A site that mixes exposed hydrocarbon with charges of both signs poses an awkward problem: a binder must cover the greasy surface without stripping water from charged groups it cannot pair. The target here, a PH domain-containing protein, offered such a site, mostly helical, with isoleucines and a leucine lying among lysines, aspartates and glutamates. The binder was a nanobody of 118 residues. None of these binders was made or assayed, so all structures and outcomes are predictions.

Target sequence: MSLDVYIKSKKKEEDREWVANITHNMNKMAQRIFVSENKETLYDYVWRPEELGREIDTDEMKNVLTKGICIMISKRKSLLKYEPENGWGSYDSFLKFLIKYKEACEDHPGYIIEASR

Starting nanobody: EVQLVESGGGVVQPGRSLRLSCAASGFTLRDNGMHWVRQAPGKGLEWIGNINSGGRTYYNPSLKSLVTISRDDSTNTLYLQMNSLRAEDTAIYYCARIFDEGSGGAYWGKGTLVTVSS

A model of the two together, with the target as the first chain:
């Protein structure tokens, strides 16, 4: 059970690009990372962007992912407690996912985020 | 055996430029994603940017116009060019290999201190 993330052009709806996949076992770690003034978490943006009450584009998502990456790095010790016990997912694999996702967003400005759970 | 050694830090005046170096040994820089990270006094770590194995660079949007990451594959050295330095850029600057192609793991340098003071 995992999340697929996509980006798609506003002008061509069939121009959807798969970006990356991450296990749902990272949900607890993502929920500990606050990335907005309204106490929204990295989980809210990455797993549930459609529930934020607005359309999330790649320009916003790259900033969110950058903040999430910074928090992952600065809070590594405390976040390791939320690694899945069964070994399906890790701090390192989640950080790699976030970096890959941020790179894709930066390379495709003005695209729309889509998450498939 | 894997080592990252940062250099080029020091005391500089606001508005000046500074180039930091990160000499890598025990692995090939070109084959890895490499990162610059800094930590201001009393603050958490702040990601500056990265260069991936394909040579593309990515930056923290708040710093994008102020910094440039490059590497020299022939000397296995990573660089951070910083322009228009401000007092808030005072920090210890680290280079890091945060993940690799195989098993996860992070390797950090010891850092180089940059002090921006008038």
């Amino acid at each position: 059970m995992s999340l697929d993330v996509y980006i798609k052009s506003k002008k061509k709806e069939e121009d959807r690009e798969w970006v990356a996949n991450i296990t749902h076992n990272m949900n607890k770690m993502a929920q500990r990372i606050f990335v907005s003034e309204n106490k929204e978490t990295l989980y809210d943006y990455v797993w549930r962007p459609e529930e934020l009450g607005r359309e999330i584009d790649t320009d916003e998502m790259k900033n969110v992912l950058t903040k999430g990456i910074c928090i992952m790095i600065s809070k590594r010790k405390s976040l390791l407690k939320y690694e899945p016990e069964n070994g399906w997912g890790s701090y390192d694999s989640f950080l790699k996912f976030l970096i890959k996702y941020k790179e894709a967003c930066e390379d495709h400005p003005g695209y729309i985020i889509e998450a498939s759970r | 055996e894997v080592q990252l050694v940062e250099s080029g830090g020091g005391v500089v005046q606001p508005g000046r430029s500074l180039r930091l170096s990160c000499a890598a040994s025990g692995f090939t820089l070109r084959d890895n994603g490499m990162h610059w990270v800094r930590q201001a006094p009393g603050k958490g770590l702040e990601w500056i940017g990265n260069i991936n194995s394909g040579g593309r660079t990515y930056y923290n949007p708040s710093l994008k116009s102020l910094v440039t990451i490059s590497r020299d594959d022939s000397t296995n050295t990573l660089y951070l060019q910083m322009n228009s330095l401000r007092a808030e850029d005072t920090a210890i600057y680290y280079c890091a290999r945060i993940f690799d192609e195989g098993s996860g793991g992070a390797y950090w340098g010891k850092g180089t201190l940059v002090t921006v003071s008038s």

Numbering is sequential along each chain and follows no antibody scheme. Every edit was made in the binder, and each candidate was built from and compared with the reference, the best design so far. The first reference was the starting nanobody, which could not be placed reliably on the target.

## Candidate 1

This candidate had tyrosine in place of Phe99, a CDR3 residue whose contacts were still undefined. It underperformed in silico. Its placement was also uncertain, so no contact explained the cost of the added hydroxyl.

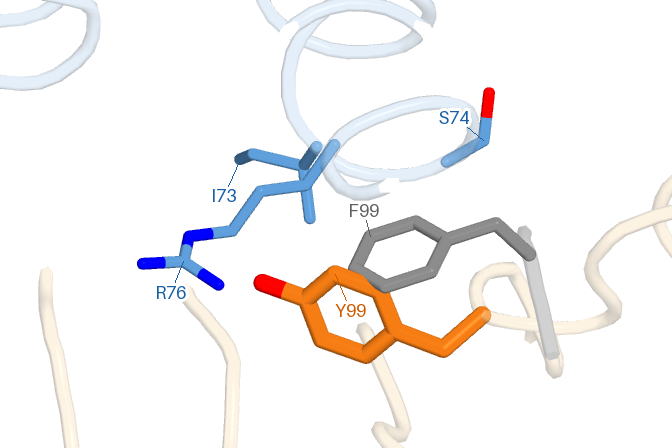
Tyrosine (orange) in place of Phe99 (gray, old binder overlaid on the new pose), with target Ile73, Ser74 and Arg76 (blue). Here and below, any dashes link polar atoms that lie close in one sampled model; the discussion ignores those that don't recur across predictions.

## Candidate 2

In CDR2, lysine went in place of Asn50, which likewise had no assignable partners. The modelled interaction got weaker. No dependable binding mode emerged, leaving open whether lysine's length or charge was responsible.

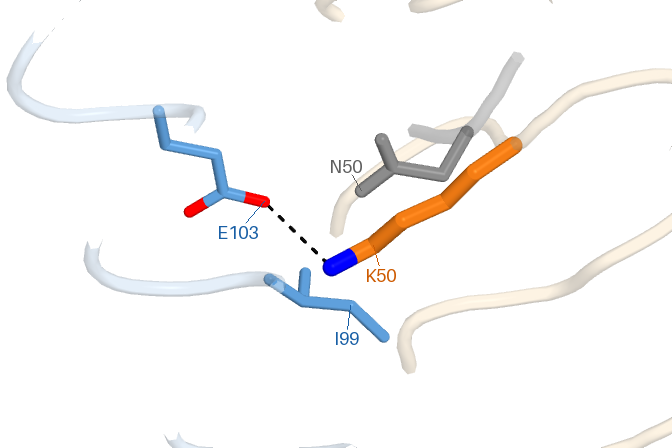
Lysine in place of Asn50, with target Ile99 and Glu103.

## Candidate 3

Arginine in place of Gly104 added a long, positive side chain to CDR3, where contacts remained unknown. The candidate outperformed the start in silico and became the reference. The binder now had a defined position, with Arg104 forming a salt bridge to target Glu83, though close to the similarly charged target Arg76. The attraction plausibly outweighed the repulsion in this arrangement.

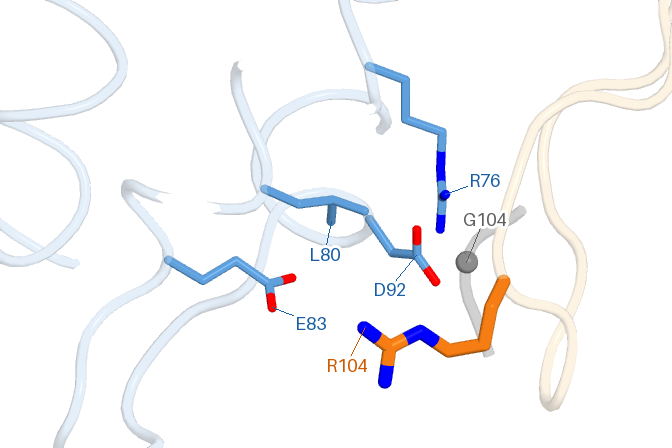
Arginine in place of Gly104, old binder overlaid, with target Arg76, Leu80, Glu83 and Asp92.

## Candidate 4

Asparagine was put in place of Arg56, a CDR2 residue that lay against target Asp107 in a salt bridge. The modelled interaction became much weaker, and the binder's position grew uncertain. A short, neutral amide probably lacked both the reach and the charge to hold that carboxylate.

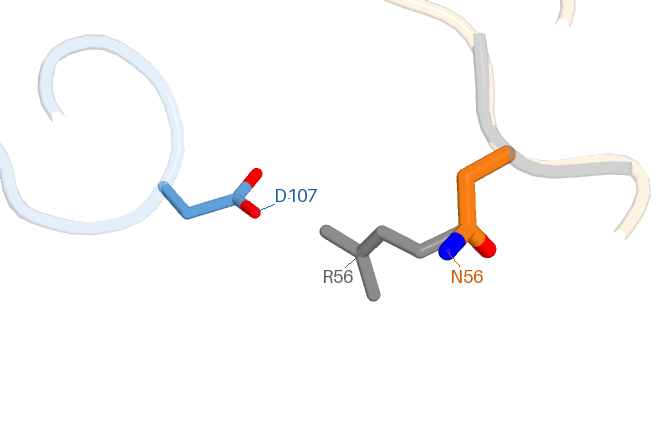
Asparagine in place of Arg56, overlaid on the earlier pose, with target Asp107.

## Candidate 5

Next came proline in place of Asp100, in CDR3, which only grazed target Lys96. This candidate underperformed badly in silico and had no reliable placement. Proline removes the negative charge and restricts the backbone, and either effect could have unsettled the loop.

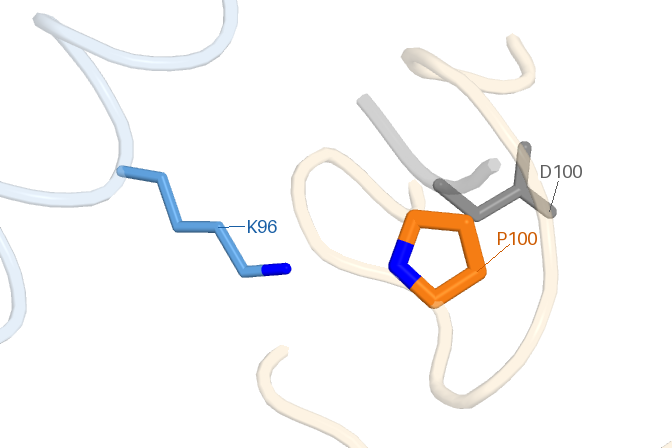
Proline in place of Asp100, with target Lys96.

## Candidate 6

Methionine went in place of His35, a CDR1 residue resting on target Ile99. The modelled interaction got stronger, and the edit was kept. Met35 lightly touched target Ile73 and Leu95, while binder Ile98 lost its packing against that leucine. A flexible, nonpolar side chain may have suited this hydrophobic patch better than a polar ring, although such faint contacts were only a partial explanation.

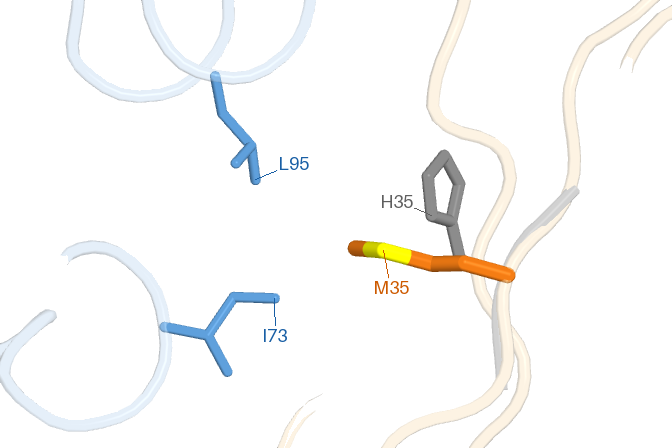
Methionine in place of His35, old binder overlaid, with target Ile73 and Leu95.

## Candidate 7

The edit was glutamate in place of Tyr58, in CDR2. The tyrosine lay across target Glu103 and Glu106 and hydrogen-bonded to target Asp107. In silico, the candidate underperformed by a wide margin. No trustworthy arrangement remained, probably because a broad ring had given way to a negative charge amid acidic residues.

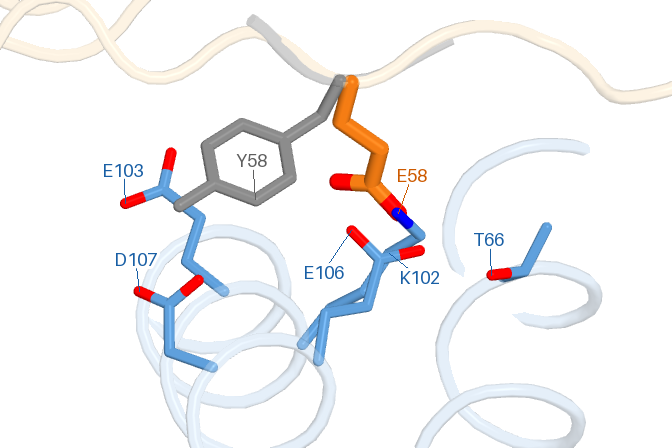
Glutamate in place of Tyr58, overlaid on the earlier pose, with target Lys102, Glu103, Glu106 and Asp107.

## Candidate 8

Alanine in place of Gly105 added a methyl group where CDR3 brushed target Asp92. The result was a weaker modelled interaction, with no settled placement. The loop may have needed glycine's small size or backbone freedom here.

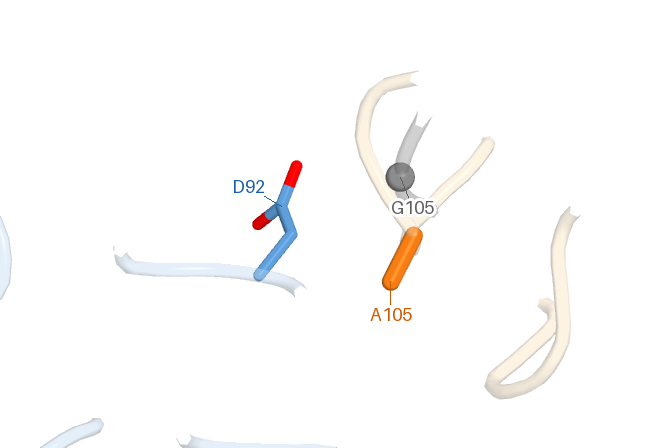
Alanine in place of Gly105, with target Asp92.

## Candidate 9

Glutamine was tried in place of Phe99, whose ring by now leaned on target Lys96. The modelled interaction got much stronger, making this the new reference. Gln99 itself only skimmed target Asp92, Ser93 and Lys96, but packing appeared elsewhere: binder Met35 against target Ile73, binder Asn52 against target Glu103, and binder Tyr58 against target Asp107. A slimmer, polar side chain probably suited these polar neighbours and let the whole binder seat more closely.

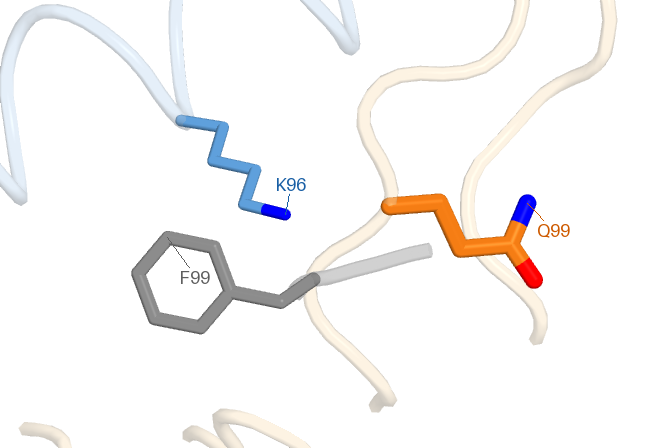
Glutamine in place of Phe99, with target Lys96.

## Candidate 10

This candidate carried arginine in place of Gly54, a CDR2 residue with no lasting contact with the target. The modelled interaction was essentially unchanged, and the reference stayed. The arginine found no consistent partner either, which likely explained its lack of effect.

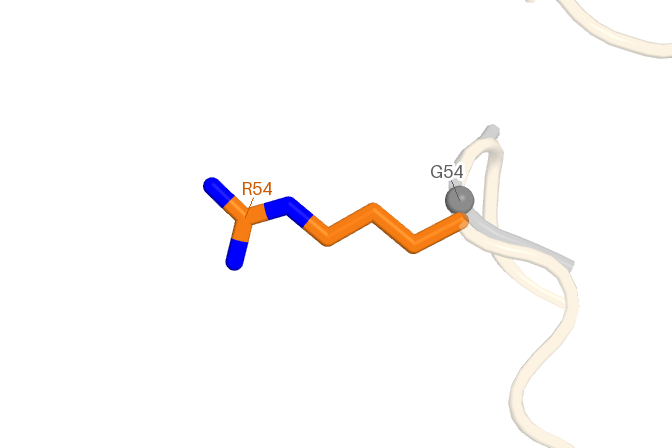
Arginine in place of Gly54, with no target residue near enough to draw.

## Candidate 11

Two edits came together: glutamate in place of Tyr58 and glutamate in place of Gly105. The tyrosine had covered target Glu103, Glu106 and Asp107, hydrogen-bonding to the last, and the glycine had made a backbone hydrogen bond to target Asp92. The pair greatly underperformed in silico, leaving the binder's position unresolved. Both edits brought negative charge toward target carboxylates, and the edit at position 58 had already been costly alone.

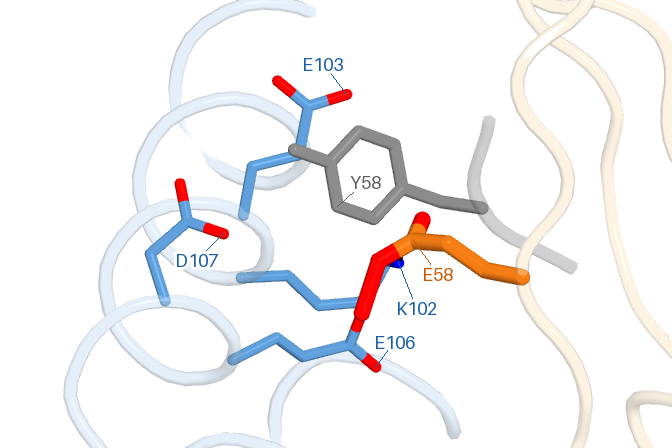
Glutamate in place of Tyr58, with target Lys102, Glu103, Glu106 and Asp107.

## Candidate 12

Alanine in place of Met35 was combined with lysine in place of Ala106, in CDR3. The methionine had nestled against target Ile73 and Leu95, while Ala106 had made a backbone hydrogen bond to target Asp92. The modelled interaction got far weaker, and no dependable placement survived. Lost hydrophobic contact, a disturbed loop or both could have been responsible.

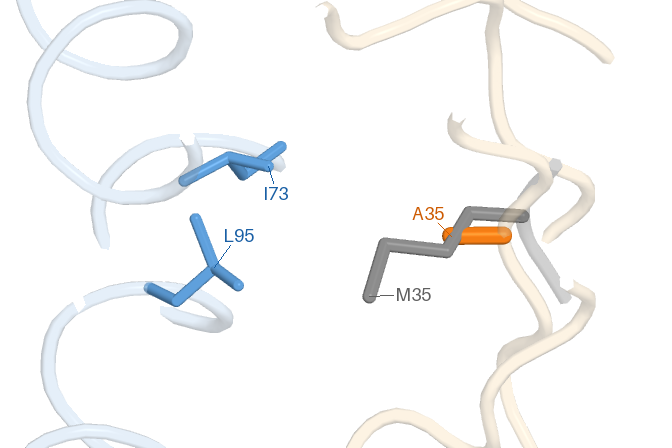
Alanine in place of Met35, with target Ile73 and Leu95.

## Candidate 13

CDR3 received glycine in place of Glu101 and glycine in place of Arg104. The glutamate had grazed target Ser90, Asp92 and Ser93; the arginine, its earlier salt bridge gone, merely brushed target Asp92. This candidate outperformed the reference in silico, and both edits were carried forward. Gly101 lightly touched target Ser90 and Ser93, and Gly104 stayed in faint contact with target Asp92. Removing an acid near that aspartate may have helped, and the arginine may have become dispensable, but neither edit was isolated.

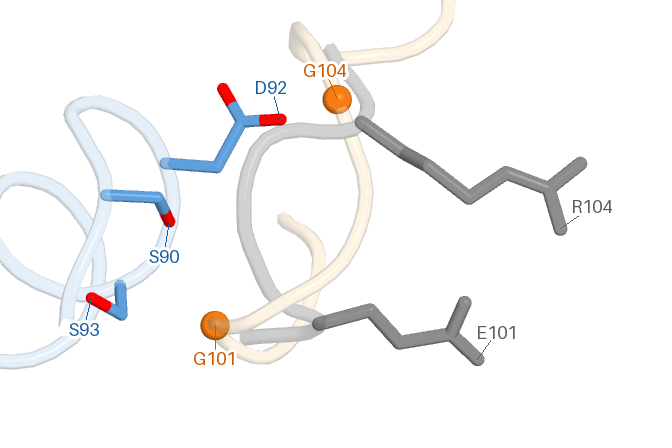
Glycines in place of Glu101 and Arg104, with target Ser90, Asp92 and Ser93.

## Candidate 14

Asparagine went in place of Arg56, the salt-bridge partner of target Asp107, and leucine in place of Gln99, which skimmed target Asp92 and Lys96. The modelled interaction weakened. Leu99 kept those light contacts, whereas Asn56 had no regular partner. The lost salt bridge was a likely cause, given candidate 4, but leucine's own effect remained unknown.

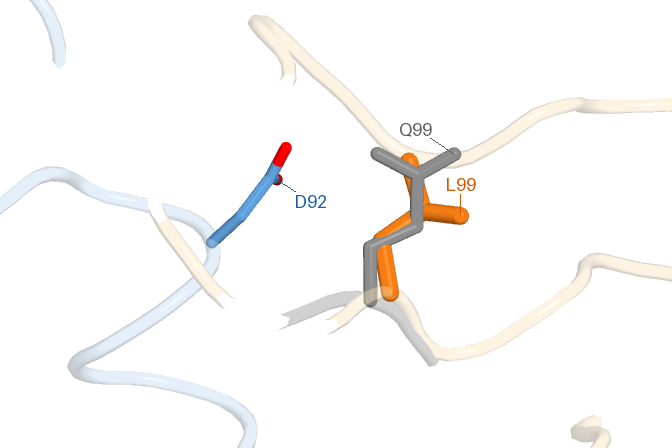
Leucine in place of Gln99, with target Asp92.

## Candidate 15

Aspartate was put in place of Ser103, a CDR3 residue that made no persistent contact with the target. The candidate performed about as well as the reference in silico and was not kept. Asp103 was equally unengaged, so its charge presumably stayed in water.

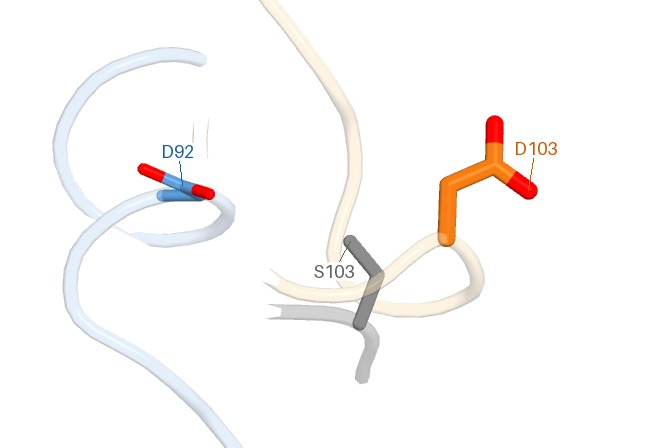
Aspartate in place of Ser103, with target Asp92.

## Candidate 16

Serine was tried in place of Asp100, which now pressed against target Lys96 and formed a salt bridge with it. A much weaker modelled interaction followed. Ser100 scarcely reached the lysine, and binder Met35 lost its packing against target Ile73 and Leu95. Together with the proline result, this suggested that the aspartate helped position the wider interface.

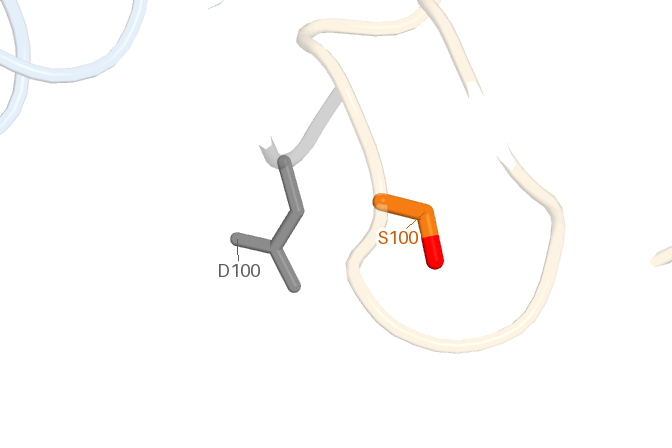
Serine in place of Asp100, old binder overlaid, with no target residue near enough to draw.

## Candidate 17

In CDR2, serine went in place of Asn52, which sat against target Glu103 and hydrogen-bonded to it. The candidate underperformed severely in silico and could not be positioned with confidence. Serine can also donate a hydrogen bond, but was perhaps too short to reproduce the amide's geometry.

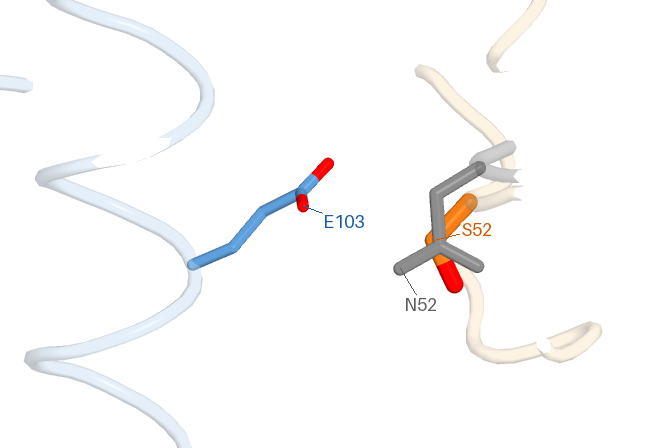
Serine in place of Asn52, with target Glu103.

## Candidate 18

Phenylalanine in place of Gln99 restored the starting residue where glutamine lightly touched target Asp92 and Lys96. The modelled interaction got much weaker. The ring settled against that lysine again, but packing was lost between binder Met35 and target Leu95, and between binder Asn52 and target Glu103. As candidate 9 had suggested, the ring's local contact seemed to come at the expense of the overall fit.

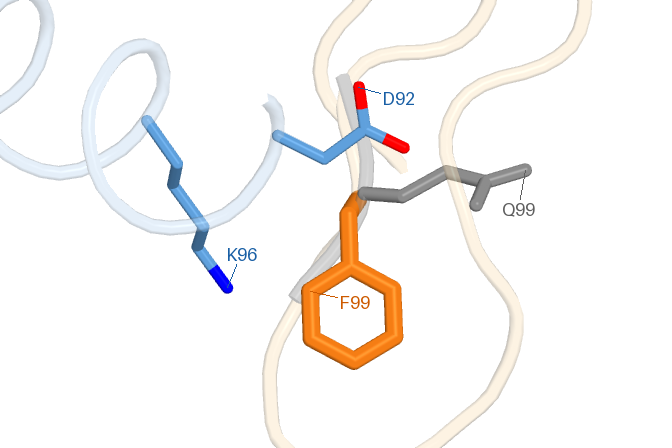
Phenylalanine in place of Gln99, with target Asp92 and Lys96.

## The resulting design

The best design was candidate 13, which far outperformed the start in silico and had a confidently predicted interface. It carried methionine in place of His35, glutamine in place of Phe99 and glycine in place of Glu101; position 104 had returned to glycine.

Final nanobody: EVQLVESGGGVVQPGRSLRLSCAASGFTLRDNGMMWVRQAPGKGLEWIGNINSGGRTYYNPSLKSLVTISRDDSTNTLYLQMNSLRAEDTAIYYCARIQDGGSGGAYWGKGTLVTVSS

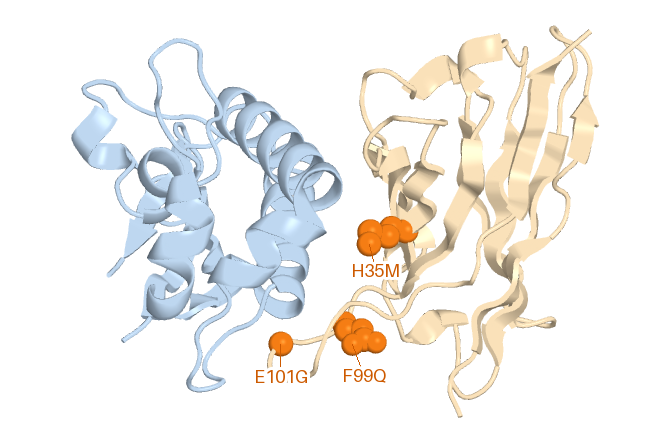
The final complex, with the target pale blue, the binder pale orange and side chains that differ from the start as orange spheres.

At the target's acidic patch of Glu103, Glu106 and Asp107, the predictions favored a positive charge and hydrogen-bond donors from CDR2. Binder Arg56 supplied the salt bridge, Tyr58 a broad ring with a hydroxyl, and Asn50 and Asn52 hydrogen bonds to target Glu103.

The hydrophobic patch was matched by nonpolar side chains. Binder Met35 covered target Ile73 and Leu95, and binder Ile98 met target Ile99 and Lys96. The binder's framework, never edited, also took part: Val37, Leu45 and Trp47 gathered around target Ile73, Trp47 reached target Ile69, and Pro61 rested on target Thr66.

In CDR3, the predictions favored aspartate at 100 to pair with target Lys96, glutamine at 99, and small residues near target Asp92, which hydrogen-bonded to the backbone at binder Ala106. Added charge at the unengaged positions 54 and 103 brought no predicted gain. The predictions disfavored an aromatic ring at 99, lysine at 50, an acid at 58, a side chain at 105, shorter replacements for Asn52 or Arg56, and loss of the carboxylate at 100.